The target is an AbiEi antitoxin C-terminal domain-containing protein, or possibly a single domain of it. The site where the starting minibinder sits is a helical face with exposed tyrosines, bordered by positively charged lysines.

Target sequence: MMVSGLSAKEVEVVSFLEFEKKYYFARKDVEKFFKNRSLMNYYLHKLMKKKRIIKLNKSRYFLVPIKAKKGFWAEHPLVLVDEMMNGSDYFVGGAYAKYYWKFIEQIPREIDVYTTKRQGSRRIFNVKINFHRTTRNNLKNAVVRRMMGRSFFILNKNKIAKESKWQWN

The binder has 66 residues, forming two helices and an acidic tail.

Starting sequence: NKEEAMRRLDELLAEMQEVEQLLKANGGNDAEAKRTLDDLEREFARIFNDDFGADFDDDDDDDDDQ

Co-folded model of the target and the binder:
């Protein structure tokens, strides 16, 4: 059995995504395999139920790599967050921002994301993401940084340094 | 309920696949098979929208047209 638990159509879709290395994908990327949206959405539902894909937001999904099933996580948390937020309207703050700017050495187990769009928390594999609703004005405290050709938004280093000085007072 | 809907949808998928295989084998020139496939696709869409449409309607803003 080459792929246990997947139908032939599911194998076709998953194999395409893996060959193209589209581990982050939208419905557009796979609609060519289906005659209509109801069929496509049902197959996506089945792949989600089988935990072969994970829904990131209204428009995007993550294809679970075979390596992740062996306990190996290949994607950087900042890339994951950027994909969940569609590359806009957020910044990473809190302990993870302090870690990023080297104010602390220990890698945080949680990532604090400030956004105008949502509140709550979510766990994807070993990454817990906490969403904090904030104002659009507060988003101006973010800067764009790059990592391996990918962009993400993170709290300005200077804002963190100011907070550290307050703590000493 | 969604479990019963999934069983019915999986049955429809299997029926649609059988009809599609028949059409492929006879070069697509079977008007009865084409009508059968159209009927199955309509029924599939109806059941899917009735039992799962709200889950995907909440996600309708996934259209990149916006």
């Amino acid at each position: 059995m080459m792929v246990s638990g997947l139908s032939a159509k599911e194998v076709e879709v998953v194999s395409f995504l893996e060959f193209e290395k589209k581990y982050y994908f939208a419905r557009k990327d796979v609609e060519k395999f289906f005659k209509n949206r109801s069929l496509m959405n049902y197959y996506l539902h089945k792949l989600m139920k089988k935990k072969r894909i994970i829904k990131l937001n209204k428009s995007r999904y993550f294809l679970v790599p075979i390596k992740a099933k062996k306990g190996f996580w290949a994607e950087h948390p900042l890339v994951l967050v950027d994909e969940m937020m569609n590359g806009s309207d957020y910044f990473v703050g809190g302990a993870y921002a302090k870690y990023y700017w080297k104010f602390i050495e220990q890698i945080p187990r949680e990532i604090d994301v400030y956004t105008t769009k949502r509140q709550g928390s979510r766990r994807i594999f070993n990454v817990k993401i906490n969403f904090h609703r904030t104002t659009r004005n507060n988003l101006k405290n973010a800067v764009v940084r790059r990592m391996m050709g990918r962009s993400f938004f993170i709290l300005n280093k200077n804002k963190i340094a100011k907070e550290s000085k307050w703590q000493w007072n | 309920n969604k479990e019963e809907a999934m069983r019915r949808l999986d049955e429809l998928l299997a029926e649609m696949q059988e009809v599609e295989q028949l059409l492929k084998a006879n070069g697509g020139n079977d008007a009865e098979a084409k009508r059968t496939l159209d009927d199955l696709e309509r029924e599939f869409a109806r059941i899917f929208n009735d039992d799962f449409g709200a889950d995907f309607d909440d996600d309708d803003d996934d259209d990149d047209d916006q």

All structures and outcomes here are computed predictions, and none has been checked in the laboratory. Each step mutates the working design, the best so far, and is compared with it. Mutated residues belong to the binder, and the partners they touch belong to the target.

What happens on changing glutamate 41 to lysine and phenylalanine 56 to tyrosine? Both lie in the second helix, where Glu41 forms a salt bridge with target Lys35 and Phe56 rests against Asn41, His45 and Met48.

Prediction: The pair is expected to reduce affinity sharply, and no reliable binding pose emerges. Charge repulsion from Lys35 may contribute, as may the added hydroxyl.

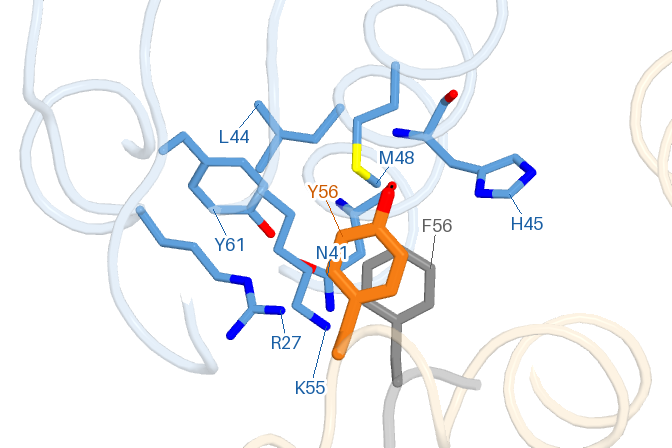
Phenylalanine 56 to tyrosine, with the old side chain gray, the new one orange, and target residues including Asn41, His45 and Met48 blue. Throughout, dashed lines are the polar contacts of just the one model drawn; the text follows the consensus of the predictions, so the two can differ.

What about phenylalanine 48 to serine and phenylalanine 52 to isoleucine? From the second helix, Phe48 covers target Ser38, Asn41 and Tyr42, while Phe52 meets His45.

Prediction: Binding is predicted to diminish greatly. The binder shifts, with Ser48 reaching only Ser38 and Ile52 still against His45. The smaller side chains probably leave the target helix poorly covered.

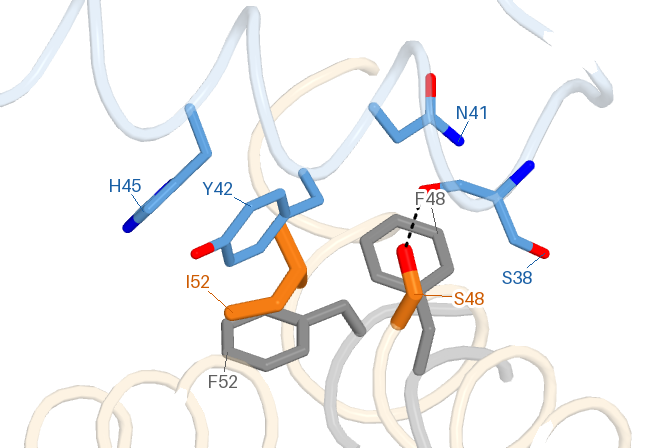
Phenylalanine 48 to serine and phenylalanine 52 to isoleucine, beside target Ser38, Asn41, Tyr42 and His45.

How does the design respond to methionine 16 to phenylalanine, aspartate 59 to glutamine and aspartate 63 to glutamate? First-helix Met16 touches target Leu39. In the tail, Asp59 grazes Lys58 and Asp63 has no regular partner.

Prediction: A large reduction in affinity is expected. Glu63 gains a salt bridge to Arg133, but the pose moves, Phe16 leaves Leu39, and binder Glu41 loses its bridge to Lys35. The losses along the helices appear to outweigh the tail's gain.

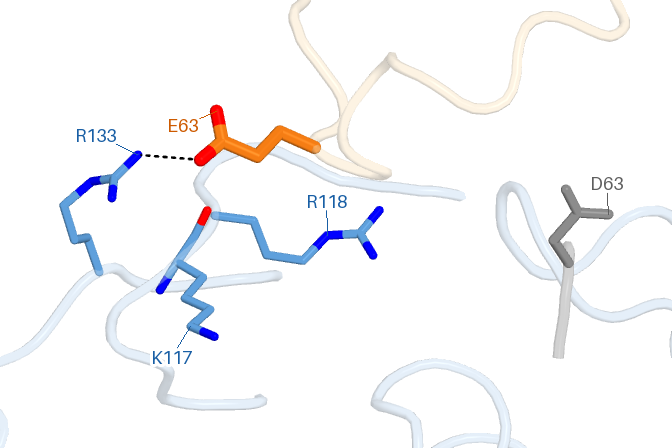
Aspartate 63 to glutamate near target Lys117, Arg118 and Arg133, with the old binder overlaid on the new pose.

What follows from glutamate 41 to isoleucine and aspartate 62 to asparagine? Glu41 pairs with target Lys35, and the tail's Asp62 brushes Lys58.

Prediction: This step is predicted to diminish binding severely, leaving the binder's placement uncertain. Isoleucine cannot form a salt bridge, which is one plausible cause.

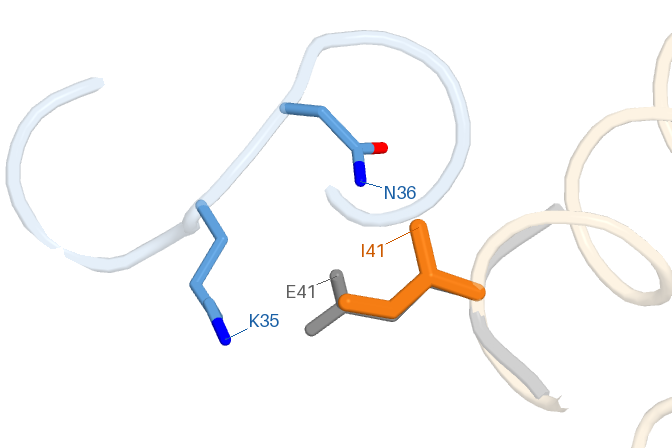
Glutamate 41 to isoleucine, overlaid on the earlier pose near target Lys35 and Asn36.

What comes of phenylalanine 56 to histidine, aspartate 62 to glutamine and aspartate 64 to tryptophan? Phe56 lies against target Asn41, His45 and Met48, Asp62 skims Lys58, and Asp64 has no lasting contact.

Prediction: These mutations are expected to reduce affinity greatly. No dependable complex is modelled, so the more polar ring and the less acidic tail are only possible explanations.

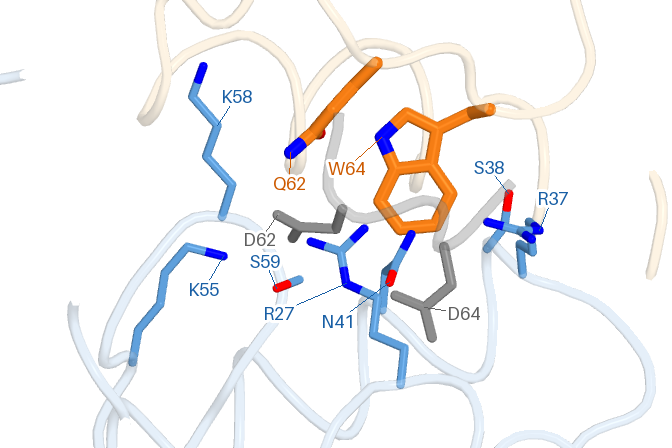
Aspartate 64 to tryptophan and aspartate 62 to glutamine, overlaid on the earlier pose with target Arg27, Lys55 and Lys58.

And leucine 9 to phenylalanine, phenylalanine 44 to tryptophan and phenylalanine 56 to tryptophan? Leu9 and Phe44, on different helices, share target Tyr42. Phe44 also meets Ser38 and Leu39, while Phe56 sits by His45.

Prediction: Binding is predicted to diminish steeply, with no trustworthy pose. Every replacement is larger, so crowding may be responsible.

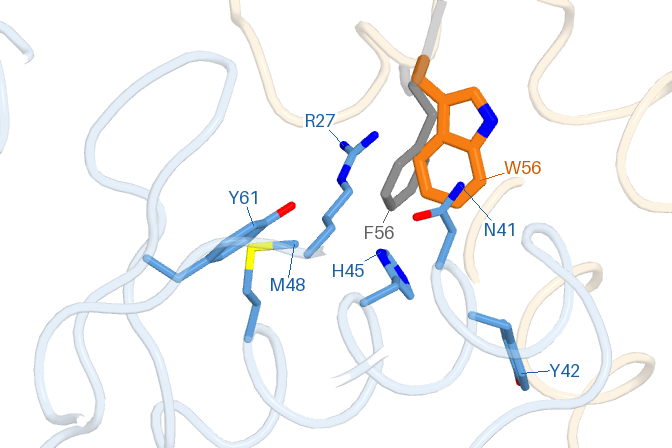
Phenylalanine 56 to tryptophan, overlaid on the earlier pose beside target Asn41, His45 and Met48.

What is the effect of methionine 6 to proline, phenylalanine 48 to threonine and phenylalanine 56 to serine? First-helix Met6 contacts target Tyr42, His45 and Lys49, and the two rings line the target helix from Ser38 to Met48.

Prediction: Greatly reduced affinity is expected, and the binder cannot be placed with confidence. Proline may disturb the first helix, while the small polar residues give up much hydrophobic surface.

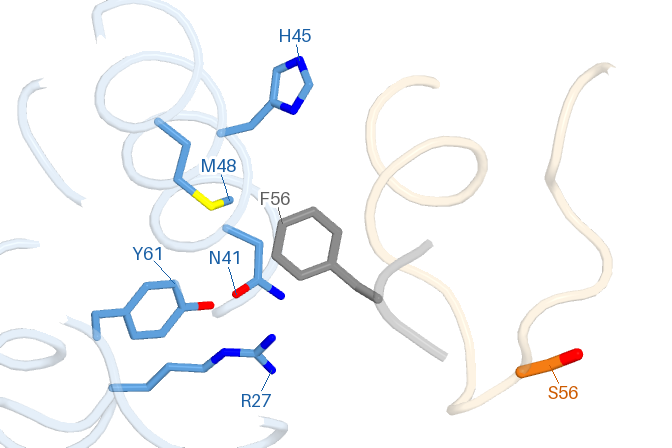
Phenylalanine 56 to serine, overlaid on the earlier pose beside target Asn41, His45 and Met48.

How do methionine 16 to arginine, alanine 45 to methionine and asparagine 49 to histidine fare? Met16 leans on target Leu39, while Ala45 and Asn49 in the second helix just reach Ser38.

Prediction: Together they are predicted to diminish binding sharply. The pose is unresolved, though a positive charge near target Lys35 or extra bulk near Ser38 could be unfavorable.

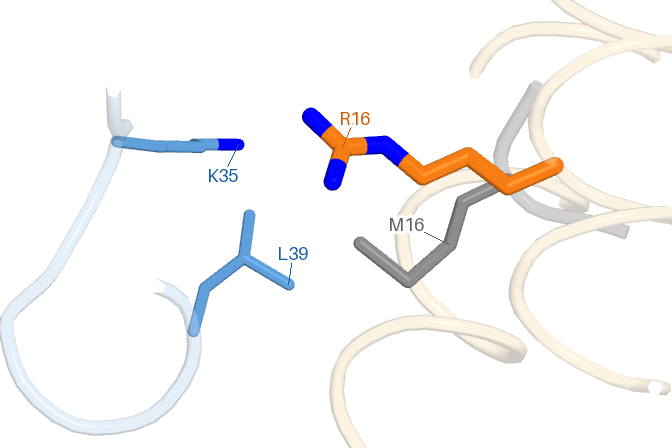
Methionine 16 to arginine, with target Lys35 and Leu39.

What if the step is methionine 6 to leucine, phenylalanine 52 to tryptophan and aspartate 62 to asparagine? Met6 touches target Tyr42, His45 and Lys49, Phe52 also meets His45, and Asp62 grazes Lys58.

Prediction: The combination is expected to reduce affinity heavily. There is no reliable pose whose contacts could explain why. The starting sequence remains the working design.

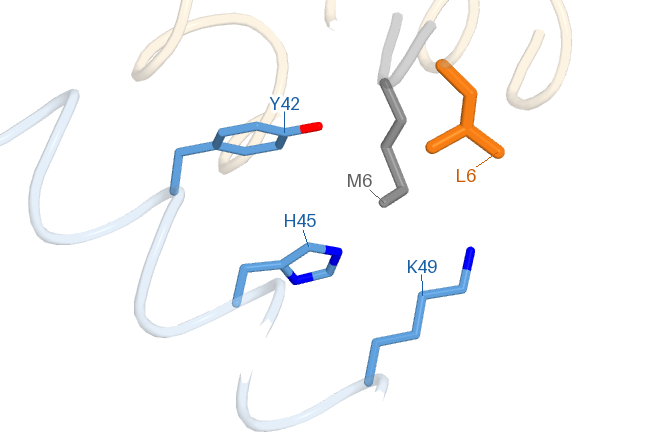
Methionine 6 to leucine, overlaid on the earlier pose by target Tyr42, His45 and Lys49.

What about leucine 13 to histidine and phenylalanine 48 to methionine? First-helix Leu13 rests on target Tyr42 and Tyr43, and Phe48 covers Ser38, Asn41 and Tyr42.

Prediction: The pair is predicted to boost binding, and both mutations enter the working design. Each new residue keeps its predecessor's partners. The pose shifts, bringing binder Phe56 onto Leu44 while Met6 gives up Lys49 and its hydrogen bond to Tyr42. Flexible methionine may let the helices settle, and histidine may suit the partly polar tyrosines, but their contributions cannot be separated.

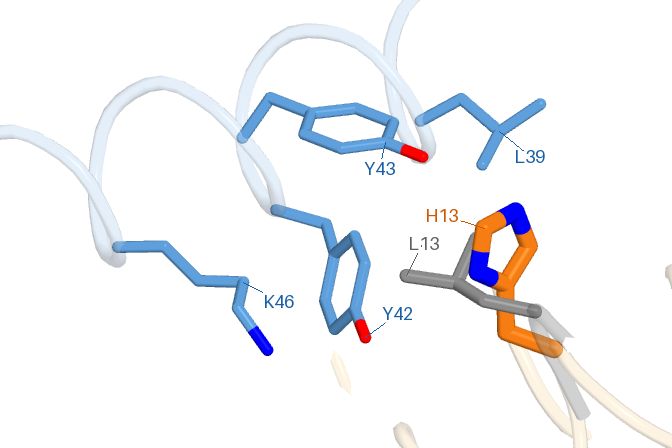
Leucine 13 to histidine, among target Leu39, Tyr42, Tyr43 and Lys46.

What happens with aspartate 58 to glutamate, aspartate 61 to proline and aspartate 65 to phenylalanine, all in the tail? Asp58 brushes target Lys58, and Asp61 now brushes Lys117. Asp65 touches Gly120 and shares a backbone hydrogen bond with Gln119.

Prediction: Enhanced affinity is expected, and all three are carried forward. Glu58 meets Ser59 and forms a salt bridge with Arg27, probably helped by its longer reach. Phe65 keeps the backbone bond and spreads over Met84, Arg118, Gly120, Ser121, Arg122 and Phe131. Pro61 makes little contact but may stiffen the tail, as neighboring Asp62 now engages target Asn57, Lys58 and Arg118. The gain cannot be assigned to any one mutation.

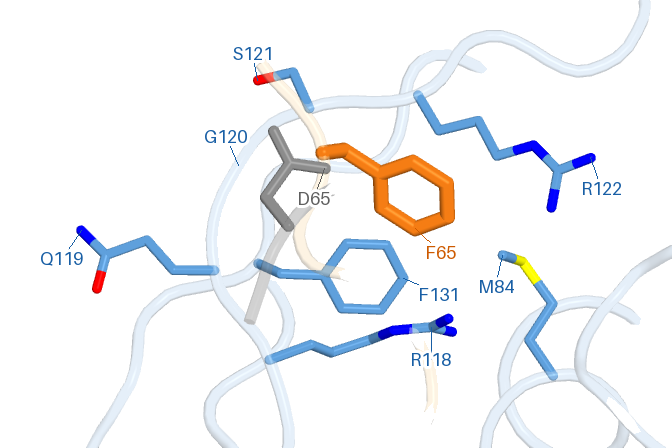
Aspartate 65 to phenylalanine, with target Met84, Arg118 through Arg122, and Phe131.

How does the design respond to phenylalanine 56 to alanine and phenylalanine 65 to arginine? Phe56 now nestles among target Arg27, Asn41, Leu44 and Met48, and Phe65 lies across the patch around Gly120.

Prediction: Binding is predicted to diminish. In a shifted pose, Ala56 makes only glancing contacts, Arg65 has no stable partner, and binder Glu58 loses Arg27. Alanine is probably too small for its spot, and the target's arginines may repel Arg65.

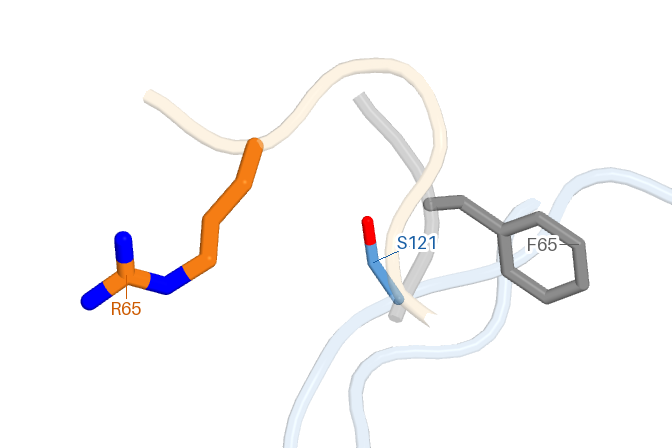
Phenylalanine 65 to arginine near target Ser121, with the old binder overlaid on the new pose.

What comes of aspartate 10 to tyrosine, glutamate 58 to tyrosine and phenylalanine 65 to aspartate? First-helix Asp10 hydrogen-bonds to target Tyr42 and pairs with Lys46, Glu58 pairs with Arg27, and Phe65 covers the Gly120 patch.

Prediction: This step is expected to reduce affinity drastically, and it yields no convincing pose. Replacing salt-bridging acids with bulky neutral rings is a likely cause.

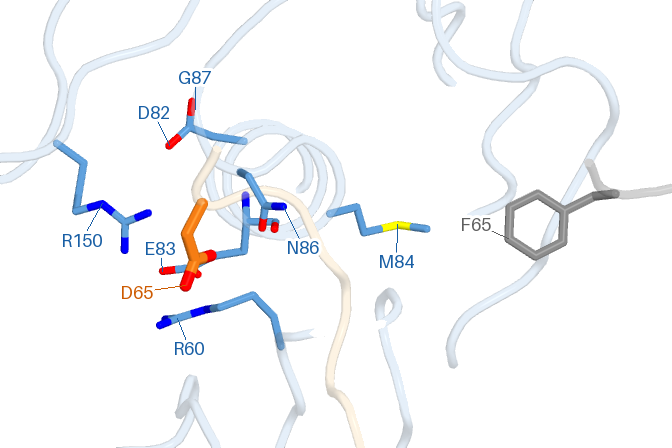
Phenylalanine 65 to aspartate, overlaid on the earlier pose with target Arg60, Glu83 and Met84.

And glutamate 41 to arginine, alanine 45 to glycine and aspartate 64 to glutamate? Glu41 bridges to target Lys35, Ala45 skims Ser38, and Asp64 now holds Gln119 and Arg133.

Prediction: Much diminished binding is predicted. Arg41 puts a positive charge beside Lys35, Glu64 loses its partners, and binder Phe65 loses its bond to Gln119. Repulsion and a loosened tail probably combine, and glycine may weaken the helix.

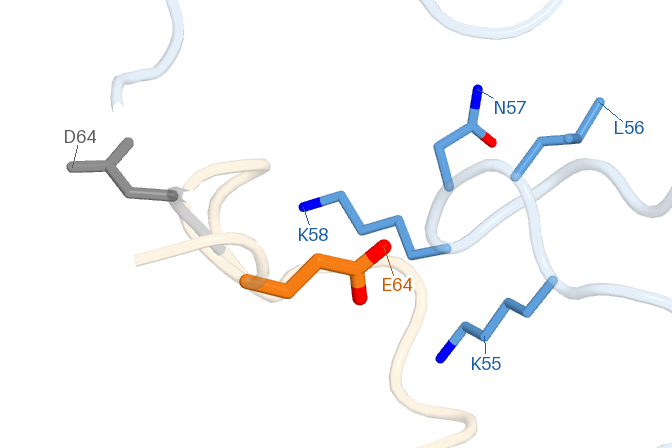
Aspartate 64 to glutamate with target Lys55 through Lys58, the old binder overlaid on the new pose.

What follows from leucine 9 to isoleucine, phenylalanine 52 to threonine and phenylalanine 65 to glutamine? The old residues touch target Tyr42, His45 and the Gly120 patch, respectively.

Prediction: They are expected to reduce affinity greatly, with no secure placement for the binder. Isoleucine and threonine branch close to the backbone, which may strain the helices, and losing the ring against His45 could also matter.

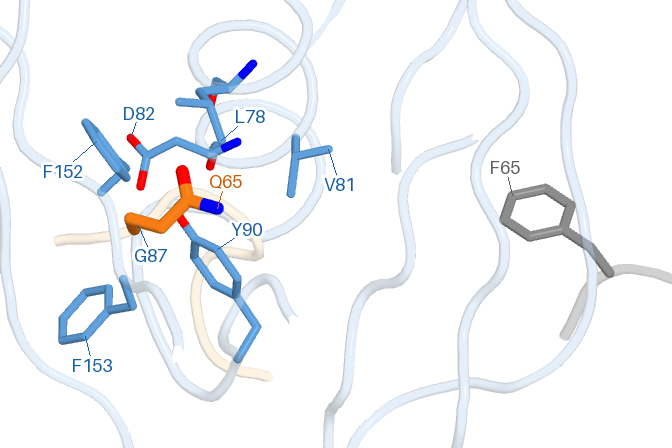
Phenylalanine 65 to glutamine, overlaid on the earlier pose with target Val81, Asp82 and Tyr90.

What is the effect of arginine 46 to glutamine and aspartate 63 to proline? Second-helix Arg46 has no consistent target partner, and Asp63 only grazes Arg118.

Prediction: Affinity is expected to stay about level, so neither is kept. Gln46 remains unengaged. The backbone of Pro63 gains a hydrogen bond to Arg118 while binder Gln66 loses its bond to Ser121, perhaps an even trade.

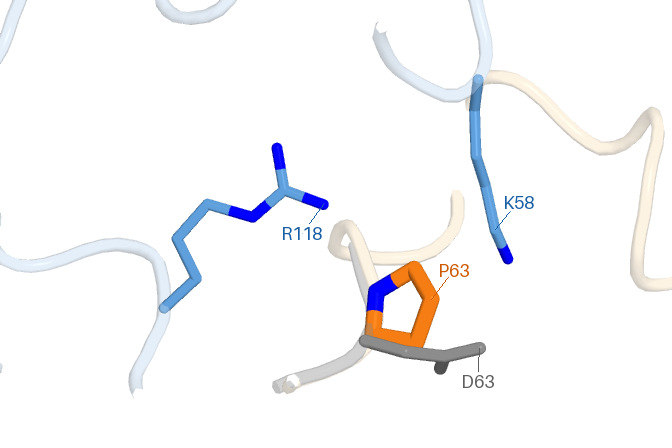
Aspartate 63 to proline, with target Lys58 and Arg118.

How do alanine 54 to lysine and phenylalanine 65 to aspartate fare? The backbone of second-helix Ala54 hydrogen-bonds to target Lys58, and Phe65 covers the Gly120 patch, including Met84.

Prediction: Binding is predicted to be essentially unchanged, and the working design stands. Lys54 scarcely reaches Lys58. Asp65 loses Met84, but keeps the Gln119 backbone bond and most of the patch, and forms a salt bridge with Arg118. This suggests that the ring at position 65 is not essential.

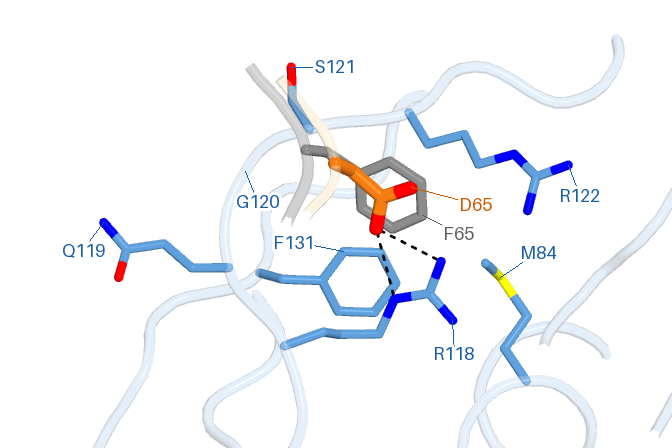
Phenylalanine 65 to aspartate, among target Met84, Arg118, Gln119 and Phe131.

What if the step is methionine 16 to glutamine, aspartate 55 to methionine and phenylalanine 65 to aspartate? Met16 now lightly touches target Leu39, the backbone of second-helix Asp55 bonds to Lys55, and Phe65 occupies the Gly120 patch.

Prediction: The set is expected to reduce affinity and is not kept. Met55 adds contact with His45, but Gln16 and Asp65 have no steady partners, and binder Asp62 and Asp64 lose hydrogen bonds to the target backbone. Since Asp65 is tolerated in the preceding step, the other mutations, or the combination, may be what unsettles the tail.

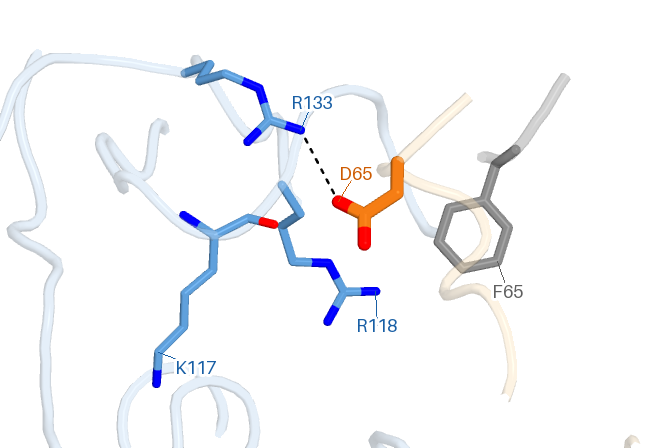
Phenylalanine 65 to aspartate with target Lys117, Arg118 and Arg133, the old binder overlaid on the new pose.

Which design comes out best overall? It carries leucine 13 to histidine, phenylalanine 48 to methionine, aspartate 58 to glutamate, aspartate 61 to proline and aspartate 65 to phenylalanine. Together these are predicted to boost binding greatly over the start, with a confidently modelled interface.

Final sequence: NKEEAMRRLDELHAEMQEVEQLLKANGGNDAEAKRTLDDLEREFARIMNDDFGADFDEDDPDDDFQ

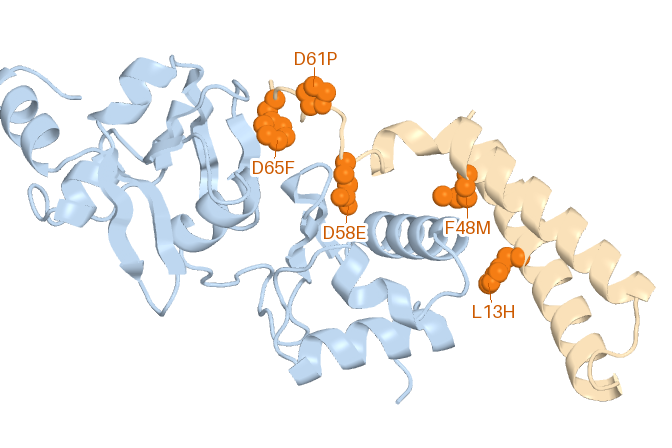
The whole final complex, with the target pale blue, the binder pale orange, and side chains that differ from the start as orange spheres.

What does this target want from a binder? The predictions favor broad hydrophobic cover over the target helix bearing Tyr42 and His45. Binder Met6, Leu9, Phe44, Met48, Phe52 and Phe56 supply it, while His13 adds a polar ring that hydrogen-bonds to target Tyr43. Every step replacing Phe56 is predicted to diminish binding, though each includes other mutations.

Around this core, the predictions favor acids facing the target's positive charges: binder Asp10 with Lys46, Glu20 and Glu41 with Lys35, Glu58 with Arg27, Asp60 with Lys58, and Asp64 with Arg133. They also favor a tail whose backbone pairs with target Gln119 and Ser121, with phenylalanine or, in some settings, aspartate at binder position 65.

They weigh against positive charges near target Lys35 or Arg118, removal of the salt-bridging acids, small polar residues or tryptophan in the core, and substitutions likely to weaken the helices. Because the mutations come in groups, each of these preferences is an inference.